# Designing a minibinder for a pentatricopeptide repeat protein

The target is a pentatricopeptide repeat-containing protein from Pentapetalae.

Target sequence: MDYSSLIFSQMGHGSSEQIVIWNAMIRGYAFNGPFQECIQMFDEMPHRGLKPHNFTYPYVINSCCELELYGKGKRVHCEIVKSGFESSYAVANSLLNMYLKMPASFVAGLAGNCKLDDARNIFDDMSVRPVELWNQMMGKYVNAGNVKSARELFDIMPQRDIVSWNSMILGYAKVGEVANARDMFEKMPEKNVISWTSMIGAYADTGDLETARMYF

Starting binder: SPRMKKRKSPLEYKLVFLGFVFAAIKVAKKRGDKEKEAKYKEVYRKAMAADANDKETMGRLEDEFLGIID

Predicted structure:
Amino acid sequence: MDYSSLIFSQMGHGSSEQIVIWNAMIRGYAFNGPFQECIQMFDEMPHRGLKPHNFTYPYVINSCCELELYGKGKRVHCEIVKSGFESSYAVANSLLNMYLKMPASFVAGLAGNCKLDDARNIFDDMSVRPVELWNQMMGKYVNAGNVKSARELFDIMPQRDIVSWNSMILGYAKVGEVANARDMFEKMPEKNVISWTSMIGAYADTGDLETARMYF
Amino acid sequence: SPRMKKRKSPLEYKLVFLGFVFAAIKVAKKRGDKEKEAKYKEVYRKAMAADANDKETMGRLEDEFLGIID
């Protein structure tokens, strides 16, 4: 019995609190490892009567990618389709990223290349762009380390939500531009766990736990 | 500052605390500080198991964590 399974067997049964805690732990493992624990927790969800949320699947897909468990990732894709979450932008984006990382041996045929430039051309040509689509395009740039292009989208998007602000914070933190991450954090109207932990992580990555403490 | 911390719900506080402890683990790993890394990991494990509404336990874990940093 591994450590994660023992801890979760001891947690209470409040359904909404249990789901929030479960997803937070999956997120923690998905971002920082052990990635196998993220997958193990996901596999345990049905046995606990917990239904994956649309944000659960991206974390599990990302963990599959980090472990190069593309067969597992494909099986999770099947579950996403059966569960009806395929239309979620967050889920679609994580699946797209997984298939982009797959070795040719895992891809059925040599499918077309989903380059950022091609995706941006499609995005620019759309007549209607809900905030989720803007966030998806920004997220692709942030994940590629192209914070400049993400910021260009952020500056012109007609509506921003907490995902928009947090994407920029994470983007700047990822490339070590802590001052810019701080500017985003100070300007955002509402902050959440992701906002605070992203700033903490940004300063911690520079070795500055004293400043990181200020965001705790 | 205490002003920012007063706005968090117990669950938000626990999750941000876990994030801070996890960031400290990364710093200890980068510095090769095996002793601090192990101590932070133990705090992380205890905090994950603790009820967010158990303010006494969460406070004790915070004090333990900050003592390791210092």
């Amino acid at each position: 019995m591994d450590y994660s399974s023992l801890i979760f067997s001891q947690m209470g049964h409040g359904s909404s609190e249990q789901i929030v805690i479960w997803n937070a732990m999956i997120r923690g493992y998905a971002f920082n490892g052990p990635f196998q624990e993220c997958i193990q927790m996901f596999d345990e969800m049905p046995h606990r009567g917990l239904k994956p949320h649309n944000f659960t699947y991206p974390y599990v897909i990302n963990s599959c990618c980090e472990l190069e468990l593309y067969g597992k990732g494909k099986r999770v894709h099947c579950e996403i389709v059966k569960s009806g979450f395929e239309s979620s932008y967050a889920v679609a984006n994580s699946l797209l990223n997984m298939y982009l990382k797959m070795p040719a041996s895992f891809v059925a045929g040599l499918a077309g290349n989903c380059k950022l430039d091609d995706a941006r051309n499609i995005f620019d040509d759309m007549s209607v762009r809900p905030v989720e689509l803007w966030n998806q395009m920004m997220g692709k740039y942030v994940n590629a380390g192209n914070v400049k292009s993400a910021r260009e989208l952020f500056d012109i998007m007609p509506q921003r939500d907490i995902v928009s602000w947090n994407s920029m914070i994470l983007g700047y933190a990822k490339v070590g531009e802590v001052a810019n991450a701080r500017d985003m954090f100070e300007k955002m109207p509402e902050k959440n766990v992701i906002s605070w932990t992203s700033m903490i992580g940004a300063y911690a990555d520079t070795g500055d736990l004293e400043t990181a403490r200020m965001y705790f | 500052s205490p002003r920012m911390k007063k706005r968090k719900s117990p669950l938000e506080y626990k999750l941000v605390f876990l994030g801070f402890v996890f960031a400290a683990i990364k710093v200890a790993k980068k510095r090769g500080d095996k002793e601090k890394e192990a101590k932070y990991k133990e705090v992380y494990r205890k905090a994950m198991a603790a009820d967010a509404n158990d303010k006494e336990t969460m406070g004790r874990l915070e004090d333990e964590f900050l003592g390791i940093i210092d």

All structures and outcomes here are computed predictions, and none has been measured in an experiment.

## R3N

Does R3N cost anything in binding to the target?

Result: No, predicted binding holds about level. Neither Arg3 nor Asn3, in the binder's first helix, keeps a consistent contact with the target, so the positive charge appears to add little here. The starting design remains the running best.

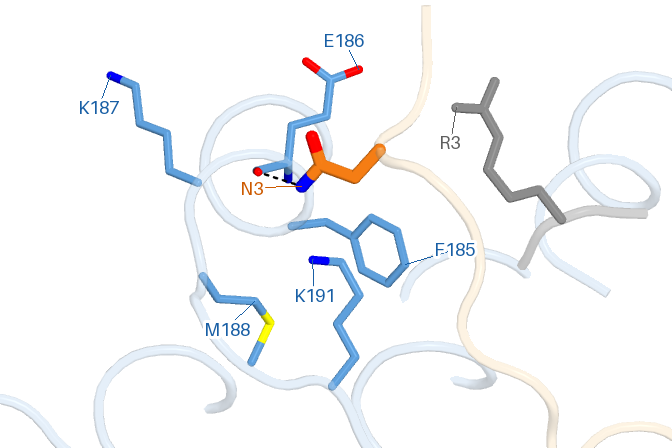
R3N near target Phe185, Glu186, Lys187, Met188 and Lys191, with the old binder overlaid on the new pose, the old side chain in gray, the new one in orange and target residues in blue. Here and below, any dashes link polar atoms that lie close in one sampled model; the text counts only contacts that most of the models share.

## E12V

Is the E12V variant a gain, a loss or neutral for binding?

Result: A predicted loss. Glu12, in the binder's second helix, rests against target Val193, and so does Val12, so the contacts do not explain the drop. One possibility is that valine, which branches close to the backbone, suits the helix less well. Glu12 stays.

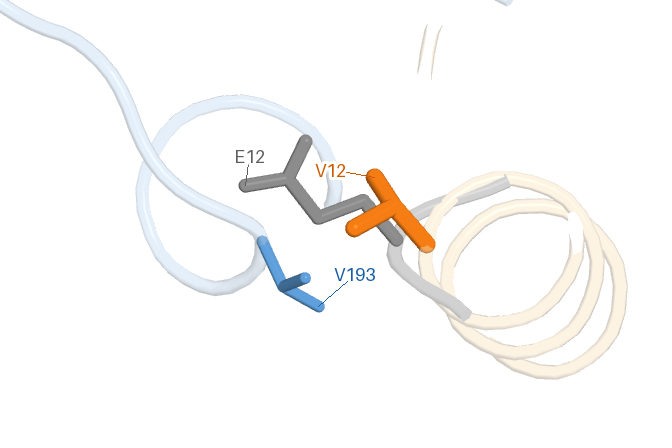
E12V beside target Val193.

## G19A

Should G19A be avoided?

Result: No, it boosts predicted binding. Gly19, in the binder's second helix, only grazes target Thr197 and Ile200, whereas Ala19 settles against Thr197. The added methyl group probably fills a small gap, and alanine also favors a helix more than glycine does. G19A joins the running best.

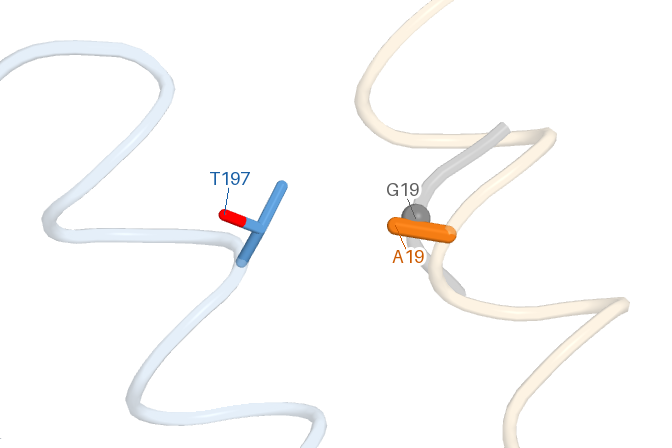
G19A beside target Thr197.

## L66E

How would L66E change the binder's engagement with the target?

Result: It weakens modelled engagement. Leu66, in the binder's fourth helix, lies against target Arg213, while Glu66 hardly reaches it. An acid might seem a natural partner for arginine, but no salt bridge appears. Arginine also has a stretch of nonpolar carbons, which leucine may cover better. Leu66 stays.

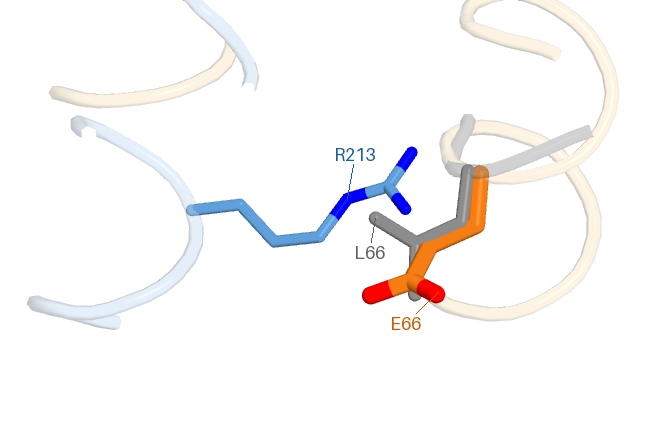
L66E beside target Arg213.

## Y13T and V27R

Do Y13T and V27R together cost anything in binding?

Result: Yes, predicted binding falls sharply. In the second helix of the running best, Tyr13 meets target Phe216, and Val27 sits against target Ala204 and Leu209. The variant cannot be placed reliably on the target, so its contacts are unknown. Removing an aromatic ring or pushing a long, charged side chain into a nonpolar patch could each do harm, and this pair does not separate them. Neither change is kept.

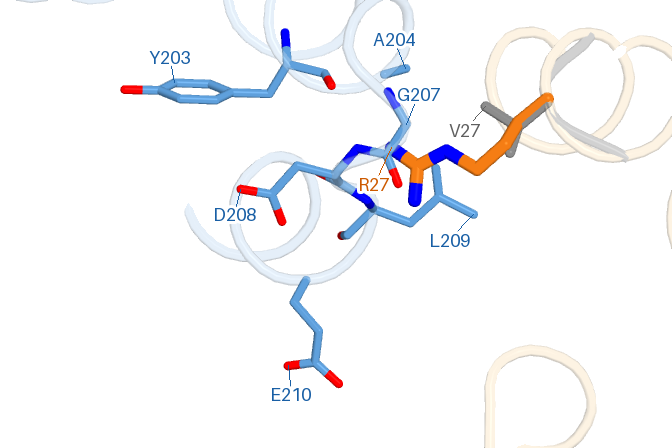
V27R overlaid on the earlier design's pose, near target Tyr203, Ala204, Gly207, Asp208, Leu209 and Glu210.

## R31K

Does R31K count as a gain, a loss or neutral for binding?

Result: Neutral, by prediction. Arg31, in the binder's second helix, forms a hydrogen bond to the backbone of target Gly207. Lys31 keeps the positive charge but only brushes that residue, which suggests that the bond is dispensable. The running best keeps Arg31.

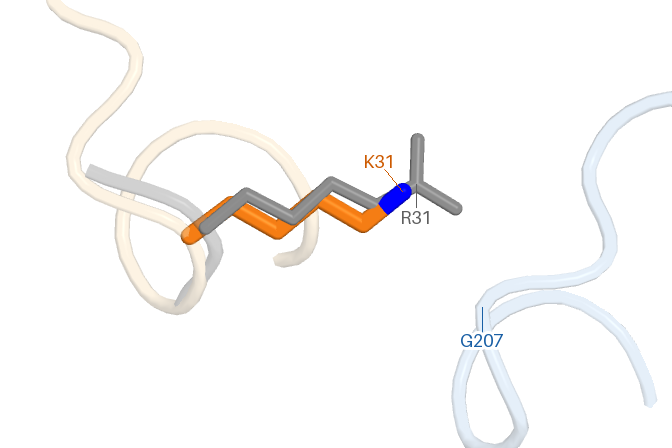
R31K beside target Gly207.

## L15K and I69M

Should the combination of L15K and I69M be avoided?

Result: No, it improves predicted binding. In the binder's second helix, Leu15 only skims target Val193 and Thr197, while Lys15 leans on Val193, presumably through its carbon chain. In the fourth helix, Ile69 has no lasting target contact, while Met69 reaches target Leu209.

Both new side chains are long and flexible, which may help them reach these nonpolar surfaces, but the gain cannot be assigned to either alone. Both enter the running best.

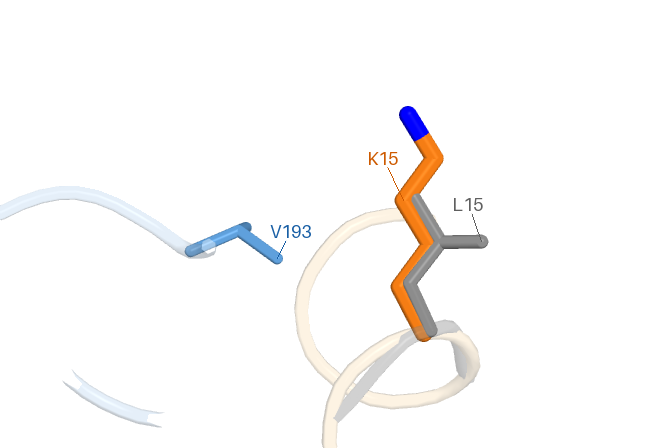
L15K beside target Val193.

## A24V

What would A24V do to the binder's engagement with the target?

Result: It weakens predicted engagement. Ala24, in the binder's second helix, already touches target Leu209, and Val24 finds no further partner. The contacts alone do not account for the loss, though valine may crowd a snug site or sit less comfortably in the helix. Ala24 stays.

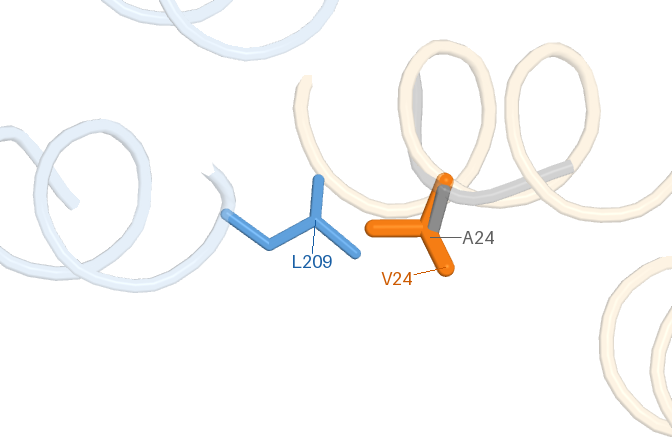
A24V beside target Leu209.

## A19G and Y40M

Is there a cost in binding to making A19G and Y40M together?

Result: Yes, a large predicted cost. Returning binder Ala19 to glycine leaves only a glancing contact with target Thr197. Position 40, in the binder's third helix, has no stable target contact as either tyrosine or methionine. Elsewhere, binder Met69 loses its hold on target Leu209.

Undoing the helpful G19A probably explains part of the drop, but the share due to Y40M is not isolated. Both changes are discarded.

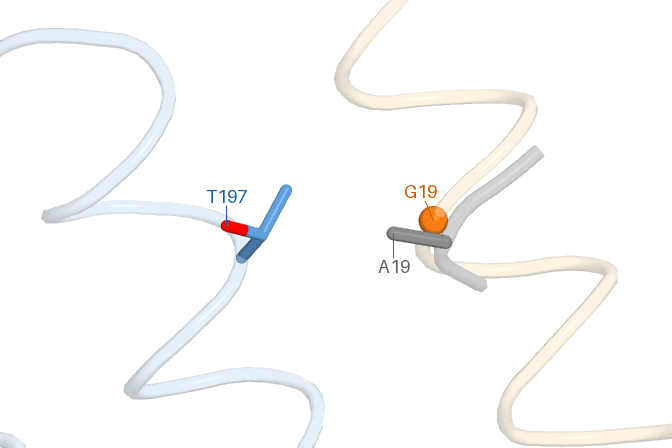
A19G beside target Thr197.

## Y40L

Is Y40L a gain, a loss or neutral for binding?

Result: A large predicted loss. Neither Tyr40 nor Leu40 in the binder's third helix holds a contact with the target. Even so, binder Met4 parts from target Tyr215 and Phe216, and binder Ala24 from target Leu209.

The effect seems indirect: the tyrosine ring may support the fold that positions other residues. That would also fit the drop in the variant containing Y40M. Tyr40 stays.

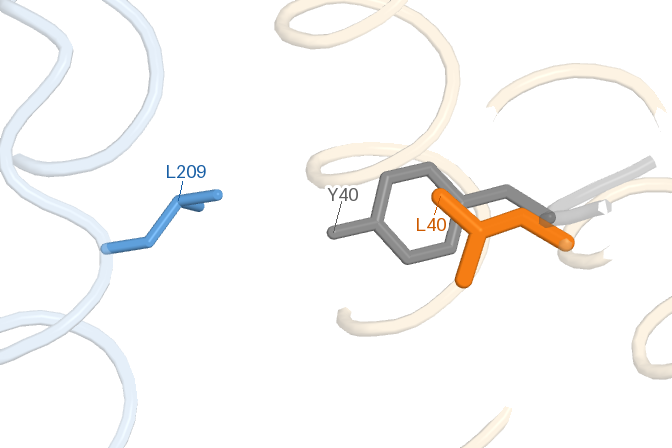
Y40L shown with target Leu209.

## F17W and L66N

Should F17W with L66N be avoided?

Result: Yes, predicted binding drops steeply. In the binder's second helix, Trp17 contacts target Phe216 as Phe17 does. In the fourth, Asn66 trades leucine's packing against target Arg213 for a hydrogen bond. Binder Phe20 picks up target Leu209, but binder Met4, Glu62 and Met69 lose target Tyr215, Phe216 and Leu209, respectively.

The larger ring may displace its neighbors, and losing Leu66 may hurt as it does in L66E, though their effects cannot be separated here. Neither change is carried forward.

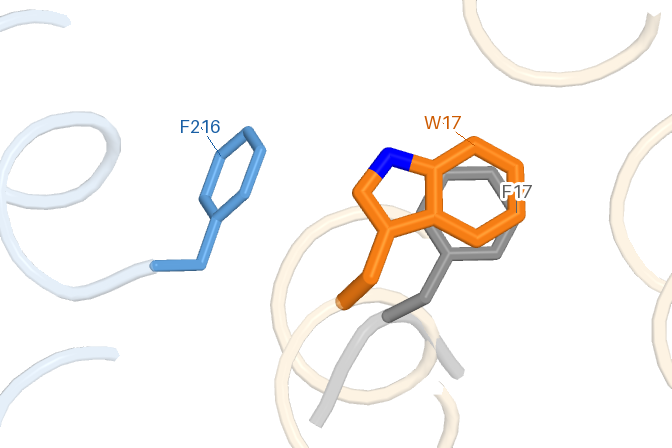
F17W beside target Phe216.

## V27S

How would V27S alter engagement with the target?

Result: It greatly weakens modelled engagement. Val27, in the binder's second helix, nestles against target Ala204 and Leu209. With the smaller, polar serine, no dependable bound arrangement emerges. This patch seems to need a nonpolar partner, a reading that also fits the variant containing V27R. Val27 stays.

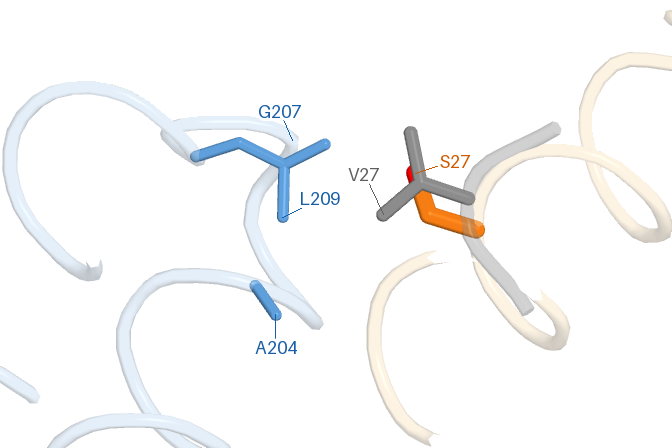
V27S near target Ala204, Gly207 and Leu209.

## R7F

Does R7F cost anything in binding?

Result: No, it gains predicted binding. Arg7, in the loop after the binder's first helix, has no regular partner on the target. Phe7 lies against target Trp196 and Phe216, and its ring probably suits these aromatic surfaces.

The neighboring binder residues rearrange too. Arg3 meets target Phe216, while Lys6 contacts target Trp196 and hydrogen-bonds to the backbone of Phe216. Binder Met4 gives up target Trp196, Tyr215 and Phe216, so the gain may reflect the whole segment settling differently. R7F joins the running best.

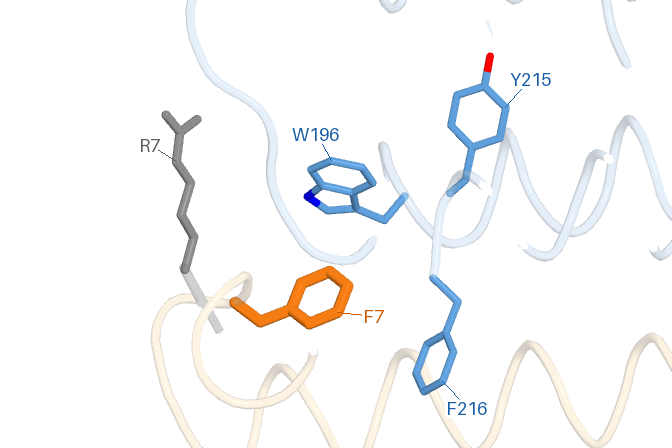
R7F near target Trp196, Tyr215 and Phe216.

## F17R and R31Y

Is the variant with F17R and R31Y a gain, a loss or neutral for binding?

Result: A large loss in predicted binding. Both changes lie in the binder's second helix. Arg17 retains Phe17's contact with target Phe216, while Tyr31 lacks Arg31's hydrogen bond and only grazes target Thr206 and Gly207. Binder Met69 gains target Arg213, but binder Lys6 and Phe7 stop packing against Phe216, and binder Lys8 loses its hydrogen bond to the backbone of target Lys191.

Since R31K gives up the Gly207 bond without a predicted penalty, that loss is an unlikely explanation. A charge at position 17 may disturb the aromatic cluster, although harm from Tyr31 cannot be excluded. Neither change is kept.

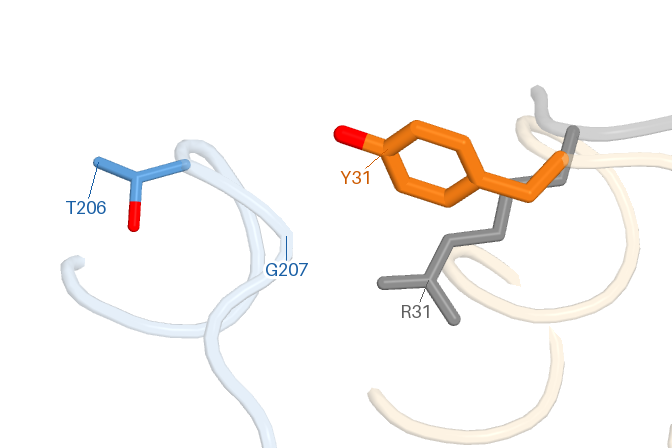
R31Y near target Thr206 and Gly207.

## V16P

Is V16P a change to avoid?

Result: Yes, computed binding drops heavily. Val16, in the binder's second helix, rests on target Trp196, whereas Pro16 meets target Val193 instead. Binder Phe7 also gains Val193, but it and Lys6 lose their packing with target Phe216, and the salt bridge from binder Lys8 to target Glu190 disappears. Proline lacks the backbone hydrogen used in helical bonding, so it probably distorts the helix and shifts the nearby loop. Val16 stays.

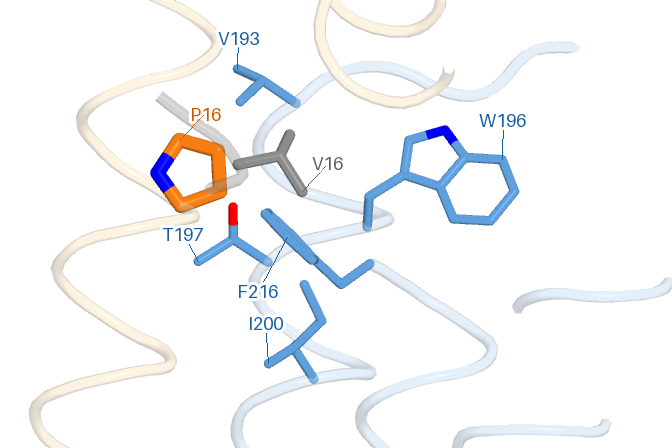
V16P among target Val193, Trp196, Thr197, Ile200 and Phe216.

## Y13A

How would Y13A change the binder's engagement?

Result: It weakens predicted engagement. Tyr13, in the binder's second helix, presses against target Phe216, which Ala13 scarcely reaches. Binder Val16 gains target Thr197, while binder Lys8 loses its bond to the backbone of target Lys191. A large ring seems useful at position 13, consistent with the variant containing Y13T. Tyr13 stays.

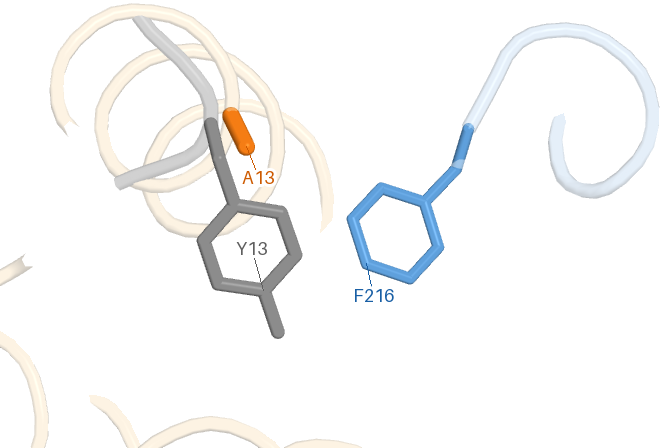
Y13A beside target Phe216.

## F7Y

Does F7Y carry any cost in binding?

Result: No, binding is expected to stay about the same. In the binder's loop, Tyr7 keeps Phe7's contact with target Trp196 and exchanges packing against target Phe216 for a hydrogen bond to its backbone. Binder Val16 gains target Thr197, and binder Lys8 loses its bond to target Lys191. The shared aromatic ring seems to matter more than the hydroxyl. The running best keeps Phe7.

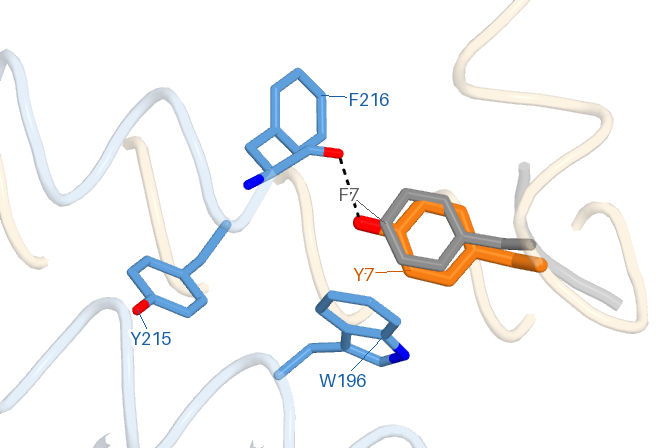
F7Y near target Trp196, Tyr215 and Phe216.

## The final design

The best design overall carries R7F, L15K, G19A and I69M. It is predicted to bind far better than the starting design, and its interface is modelled with confidence.

Final binder: SPRMKKFKSPLEYKKVFLAFVFAAIKVAKKRGDKEKEAKYKEVYRKAMAADANDKETMGRLEDEFLGIMD

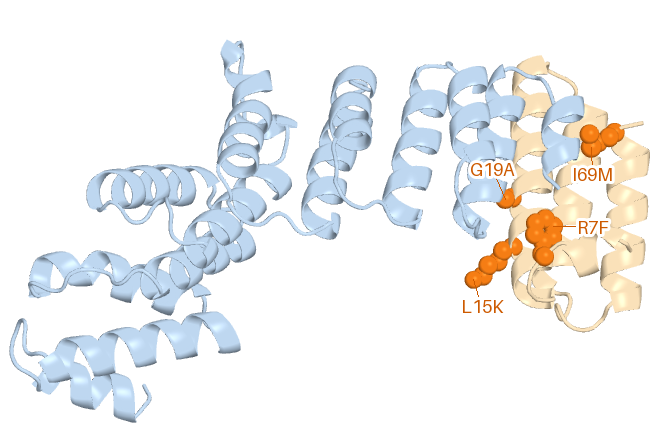
The whole final complex, with the target in pale blue, the binder in pale orange and side chains that differ from the start as orange spheres.

## What this target wants from a binder

The predictions favor aromatic and nonpolar side chains around target Trp196 and Phe216. On the binder, that means phenylalanine or tyrosine at position 7, the ring of Tyr13, and Val16 in an intact helix. Phe17 also looks worth keeping, although it is changed only alongside other residues. Binder Phe20 spans target Ile200, Ala212, Arg213 and Phe216, but no variant tests its importance. Also untested are the salt bridges from binder Lys8, Lys26 and Asp70 to target Glu190, Asp205 and Arg213, respectively.

Along the binder's second helix, the predictions favor compact nonpolar residues: Ala19 against target Thr197, Ala24 against target Leu209, and Val27 against target Ala204 and Leu209. They prefer binder Glu12 to valine beside target Val193, and binder Leu66 to glutamate beside target Arg213. Binder Lys15 and Met69 help as a pair, while R3N and R31K are tolerated in the designs where they are tried.

The changes to avoid in the binder, by these predictions, are proline at position 16, polar or charged residues at 27, a small side chain at 13, glycine at 19 and added bulk such as valine at 24. They also favor leaving Tyr40 in place, since it appears to support the interface without being part of it.